Interviewer: A tryptophan sits among charged side chains at this site on a DUF6036 domain-containing protein from Verrucomicrobiota.

The target sequence is: MTNAERILETLDNRLDHEVSLVVYGRAAIALGFENPPEAVTKTLDVDAVIPLSESARFRADLNFWDAQEGTNRELQKEGLYITHLFEADQVFLRRDWEQYLVSITRPSTRWLKLFRPATLDLILTKMMRGDDPQDMADIAFMVRHDQTTAERIENAFVEAVIPDLVELRDAFERAKPRVREIVRQGGAEQ

The starting 65-residue minibinder is: SSERFERIKAELIRIAKEEAPDYREMDELLNELVKEVVGDGMSKEEAGALKYDIKKELIYYYFFR

In silico complex, binder last:
């Protein structure tokens, strides 16, 4: 059982109603792709993104937040967490990203309905720290797995909604040439 | 008070920037920050909503390094 599965099972055990959760970060790679290499799936945490249409519901969902805090308390000795829950306007995603969600079928859960963003959107989320080497390695895997074309990545850059912060705009501009090179090389590792 | 609020908020930001933040400590400080802003009469629902809003405002520090 992966760390991401353990975190999500622990959260699910603490819930009392259905919650749709959009997982991103390395947990989305570990659970939402076929045969991902260990180098891109090792994580101690689970991150999620909240669609703006769900913002009010999550904001009012006391049981969910109690469950999230209880999960973190329960797993603290193991160093496992649910760490980052962003609203969609705080991360790099395409304008219509919700239309392209991919279901995640593990772990088996009672209350959680699990999804990840489409691969193009996950690539965008990995650009938020500029050309960070680990993020670029994760992007290379995703590009190779899905055979991402230059045309599709350039369209994703155009459709990307970037939060209105200079630091994030700069990170996006720093990352673009590295992502273009990764796509040109078909996600090949060297 | 405003001074105590800013001190707690500064501590939250400092911890959030760590390579491996202590999320239990952050949750405790966040609960204190909520109490500082709203005082004694706040419902459970109001406190939860404020906590959510504060988390939302602090979260991008993970990306600014």

What meets that tryptophan?

Designer: Binder Y52, on helix 3, rests against it, target W65, while helix 2 adds contacts nearby. Every structure and outcome here is computed, not measured.

Interviewer: Does the binder swap K51→R compromise recognition of the target?

Designer: Yes, predicted recognition suffers. On helix 3, lysine forms a salt bridge with target E69, whereas arginine only grazes target W65 and Q68. Keeping the charge does not preserve the pairing.

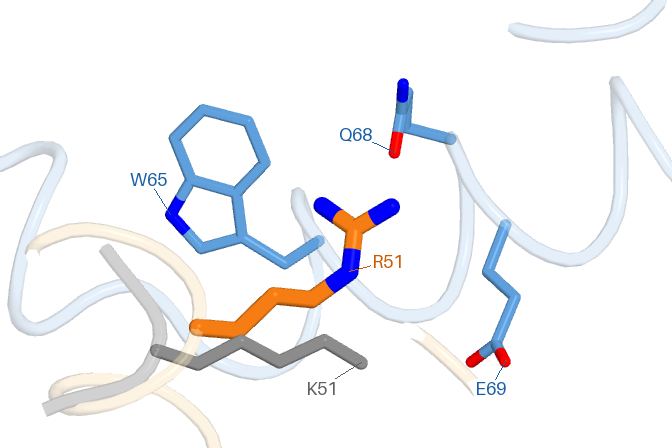
K51→R near target W65, Q68 and E69, with the old side chain gray, the new one orange and target residues blue. The close-ups each come from a single predicted structure, whose polar contacts are dashed; the discussion ignores those that don't recur across predictions.

Interviewer: Is the A49→L design a stronger binder than the incumbent, our best so far?

Designer: No, it is predicted to be weaker. This helix 3 alanine sits against target R59. Leucine yields no reliable pose, so crowding is only a guess.

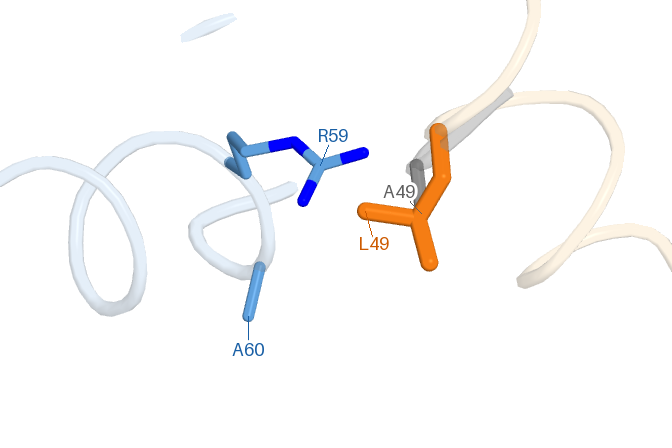
A49→L beside target R59 and A60.

Interviewer: If the incumbent acquires Y23→F + Y52→F, which way does binding move?

Designer: Sharply downward, in the prediction, with no trustworthy pose. Binder Y23, on helix 2, contacts target Y81 and T83. Binder Y52 nestles among target I50, F58, R59 and W65 and hydrogen-bonds to E87. Phenylalanine lacks the hydroxyl for that bond, but either swap could be responsible.

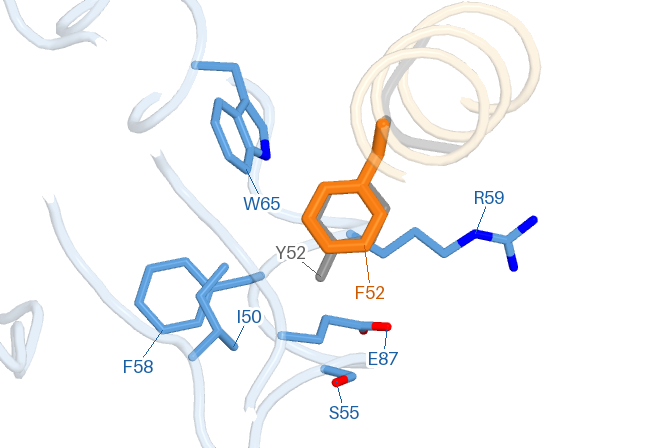
Y52→F among target I50, F58, R59, W65 and E87.

Interviewer: Is A49→I neutral for binding?

Designer: No, it is predicted to help, and this design becomes the incumbent. Isoleucine only brushes target R59, but binder Y23 and R24 gain hydrogen bonds to the target backbone at H84 and L80, while R24 loses one to target Q76. The local contact doesn't explain why isoleucine outdoes leucine.

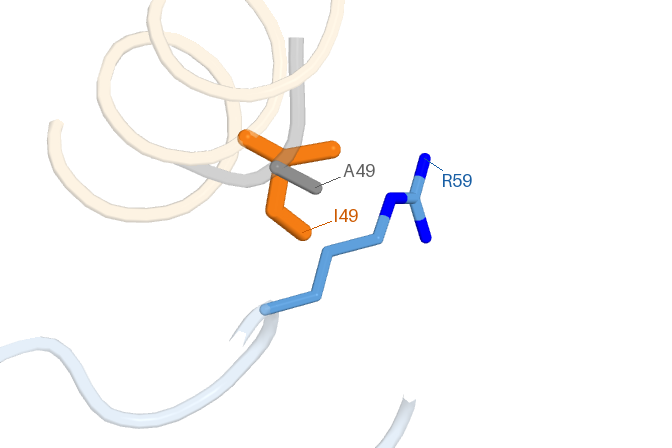
A49→I beside target R59.

Interviewer: Up, down or flat: how does K56→Y affect binding?

Designer: Far down, as modelled. Binder K56, on helix 3, makes a salt bridge with target E87 and a backbone hydrogen bond with target Q90. Tyrosine gives no dependable pose, plausibly because it cannot supply that charge.

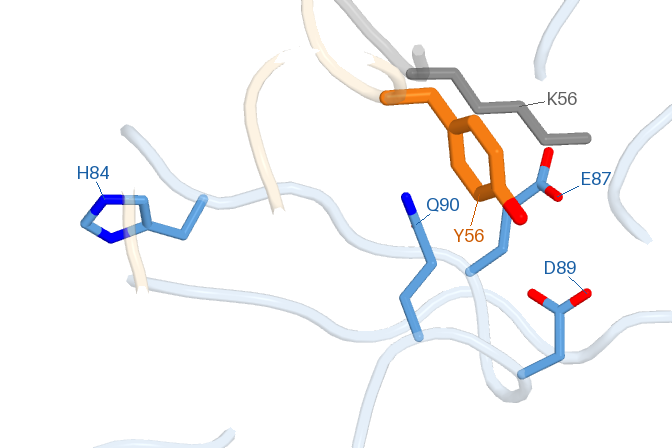
K56→Y near target H84, E87 and Q90.

Interviewer: Does Y52→T compromise recognition?

Designer: Yes, severely, by prediction. The tyrosine lies against target R59, W65 and H84 and hydrogen-bonds to E87. Threonine is probably too short to do the same, though its pose is uncertain.

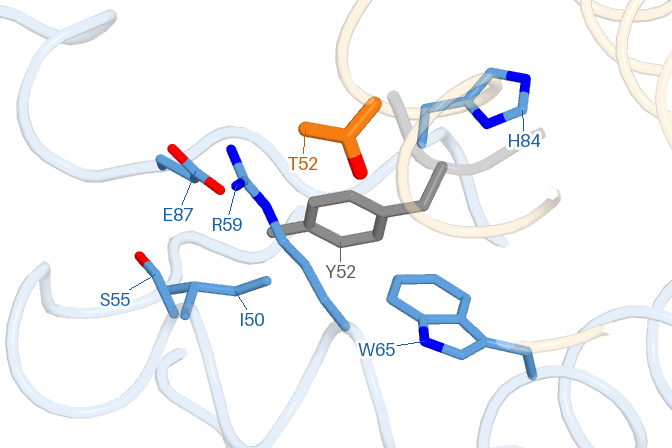
Y52→T among target R59, W65, H84 and E87.

Interviewer: Is the Y60→I design stronger than the incumbent?

Designer: No, its computed binding is far weaker. On helix 3, tyrosine touches target Q90, L165 and L168 and hydrogen-bonds to the Q90 backbone. Isoleucine merely skims L165, suggesting that hydrophobicity alone is insufficient.

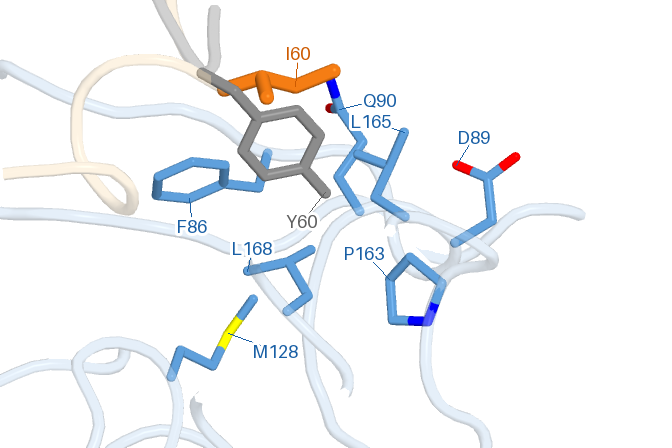
Y60→I near target Q90, L165 and L168.

Interviewer: Suppose the incumbent takes R24→F. Where does binding go?

Designer: Probably nowhere; the prediction is about level, so the incumbent stays. This helix 2 arginine contacts target Q76 and hydrogen-bonds to the target backbone at N72 and L80. Phenylalanine lies against target N72, Q76, G79 and Y81, perhaps making up in packing what it loses in bonds.

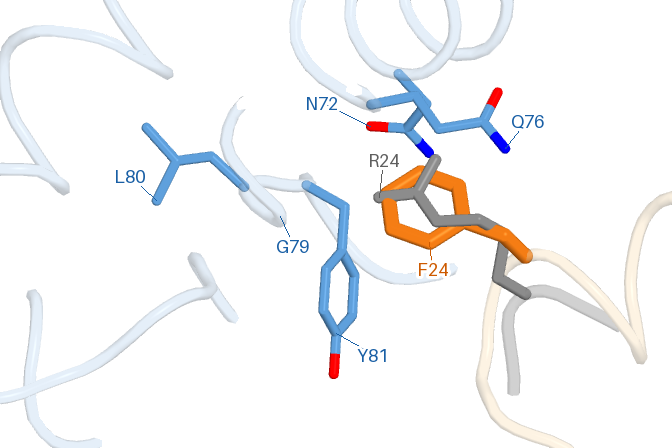
R24→F near target N72, Q76, G79, L80 and Y81.

Interviewer: Is K9→V + Y60→H a neutral change?

Designer: No, it is predicted to be very detrimental. Binder K9, on helix 1, has no steady target contact, while Y60 bonds to the backbone of target Q90. With two swaps and no reliable pose, neither can take the blame alone.

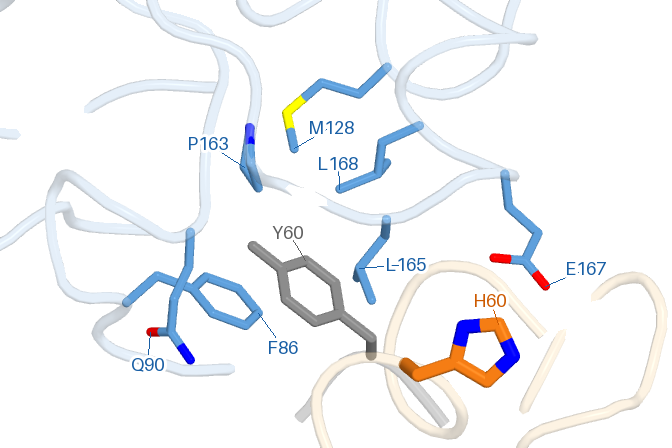
Y60→H near target F86, Q90, L165 and L168.

Interviewer: Up, down or flat for E28→Q + Y52→L?

Designer: Steeply down, in the model, and the pose is unresolved. Binder E28, on helix 2, hardly reaches target Q76. Leucine lacks the ring and hydroxyl that Y52 offers target W65 and E87, making it the likelier cause, though it isn't isolated.

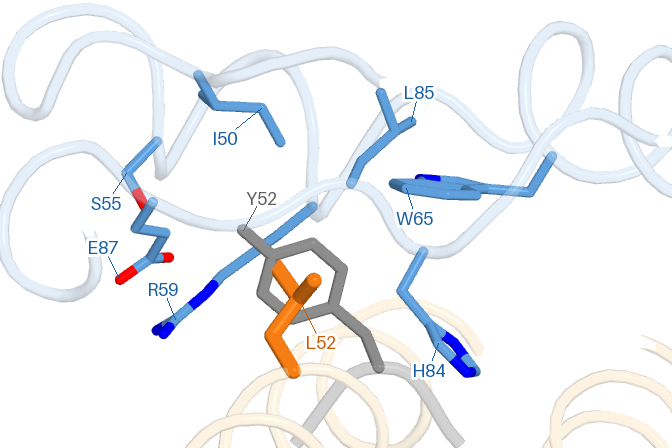
Y52→L among target R59, W65, H84 and E87.

Interviewer: Does K55→R + K56→R compromise recognition?

Designer: No, predicted recognition is about the same, and the incumbent stays. On helix 3, R55 keeps the lysine's contact with target H84 and adds a salt bridge to target E69. Binder R56 preserves the links to target E87 and Q90, consistent with positive charge mattering there.

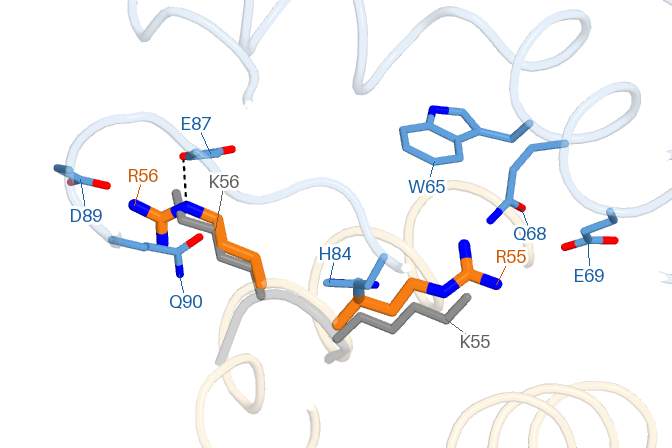
K55→R + K56→R near target E69, H84, E87 and Q90.

Interviewer: Does R24→Q + K56→H make a stronger binder than the incumbent?

Designer: No, a much weaker one is predicted. Glutamine still touches target Q76 but loses the arginine's bonds to the target backbone. Histidine touches target E87 without the salt bridge or the bond to Q90. The pose shifts, and both swaps may contribute.

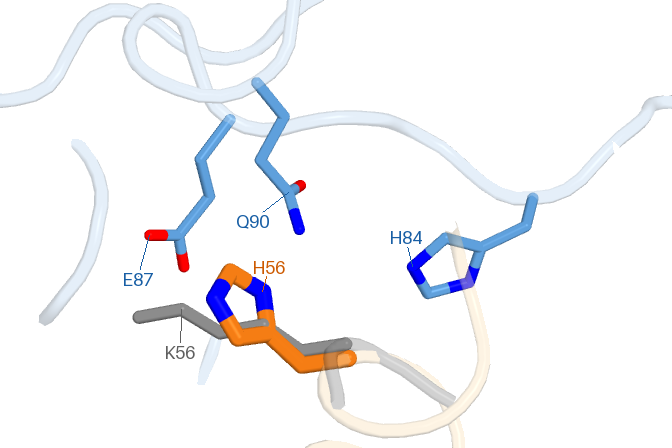
K56→H near target H84, E87 and Q90.

Interviewer: If the incumbent acquires I59→M, which way does binding move?

Designer: Downward, the model suggests. This helix 3 isoleucine rests on target H84, F86 and Q90. Methionine keeps the first two, but the binder shifts and loses its hydrogen bonds to the backbone of target H84 and L80. A compact, branched side chain may seat it better.

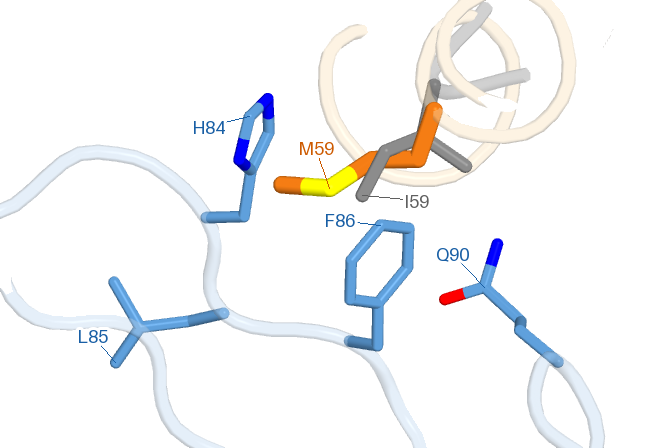
I59→M near target H84, L85, F86 and Q90.

Interviewer: Is R24→K neutral?

Designer: No, the predicted loss is large. Lysine retains contact with target Q76 but drops the backbone bonds at N72 and L80, and the pose moves. Since phenylalanine is tolerated, a broad, flat group may matter more than charge.

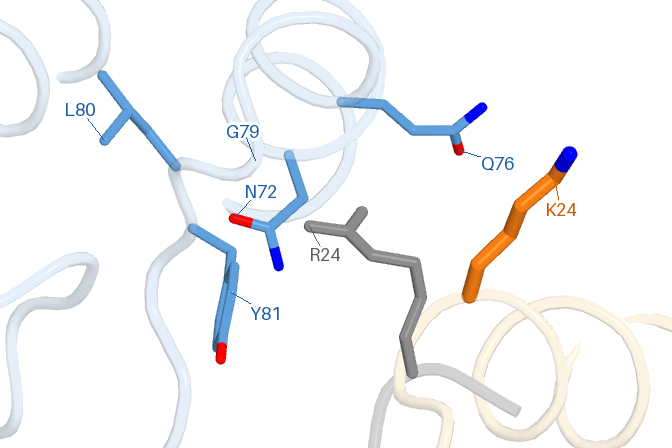
R24→K near target N72, Q76 and L80.

Interviewer: Up, down or flat for Y23→S + Y52→T?

Designer: Far down, by prediction, with no credible pose. Binder Y23 contacts target Y81 and T83 and bonds to the H84 backbone, which serine may not reach. But Y52→T alone already causes a large drop, so the serine's share is unknown.

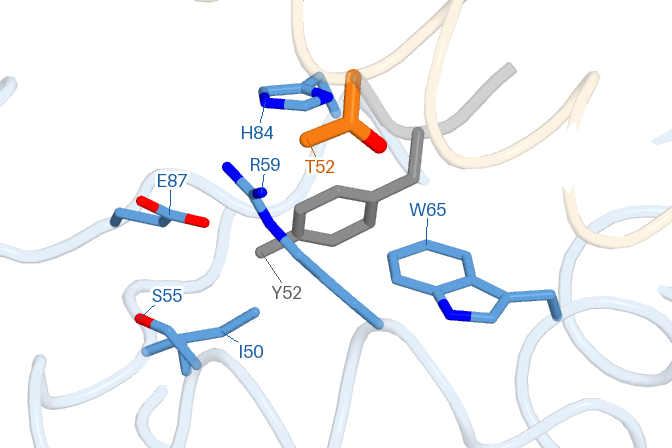
Y52→T near target I50, R59, W65 and E87.

Interviewer: Does N31→Y compromise recognition?

Designer: No, predicted recognition improves, and the swap joins A49→I in the incumbent. On helix 2, asparagine scarcely meets target E69, whereas tyrosine leans on target R73. Aromatic rings pair well with arginine, which may explain the gain, although other contacts rearrange too.

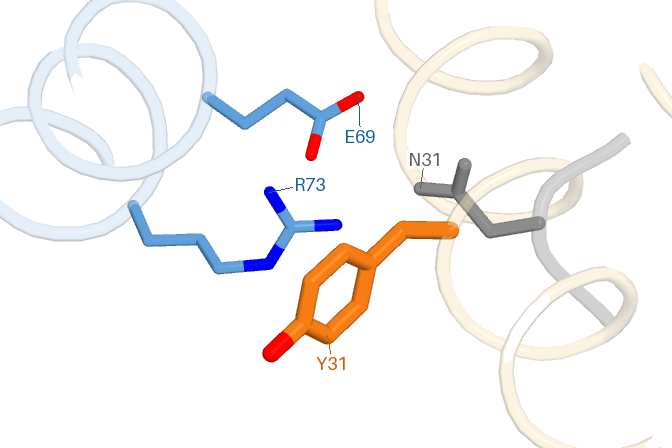
N31→Y beside target E69 and R73.

Interviewer: Is the K55→R + Y60→H design stronger than this incumbent?

Designer: Yes, it is predicted to be stronger, and both swaps carry forward. Binder K55 already pairs with target E69 here, and arginine does likewise. Histidine keeps tyrosine's contacts with target F86, Q90, L165 and L168, including the backbone bond. Elsewhere, binder D27 gains a hydrogen bond to target Y81, and binder Y31 reaches target E69. The local contacts don't explain the gain, and neither swap earns sole credit.

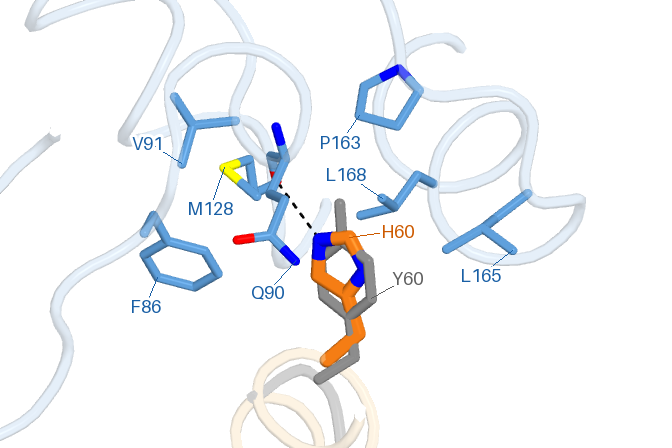
Y60→H among target F86, Q90, L165 and L168.

Interviewer: Which design is best overall?

Designer: The one carrying N31→Y + A49→I + K55→R + Y60→H. It is predicted to bind far better than the start, with a confidently modelled interface.

Its sequence is: SSERFERIKAELIRIAKEEAPDYREMDELLYELVKEVVGDGMSKEEAGILKYDIRKELIHYYFFR

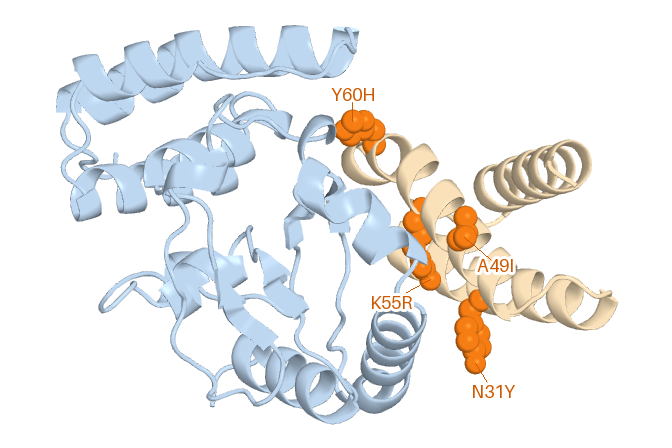
The final complex, with the target pale blue, the binder pale orange and side chains that differ from the start as orange spheres.

Interviewer: So what does this target want from a binder?

Designer: The predictions favor a helix 3 with tyrosine at 52, its ring against target W65 and its hydroxyl on E87, and a positive side chain at 56 for that same glutamate. They prefer lysine at 51, facing target E69, and isoleucine at 49 and 59. Binder position 60 seems to suit a ring that can hydrogen-bond to the backbone of target Q90, although histidine's showing depends on context: favorable with R55 and Y31, poor in the design with V9.

On helix 2, they favor tyrosine at 31 against target R73, and arginine or phenylalanine at 24. They argue against shrinking binder residue 52, removing the charge at 56 or putting isoleucine at 60. Nor do they treat lysine and arginine as interchangeable: at binder positions 24 and 51, the same charge in a different shape costs predicted binding.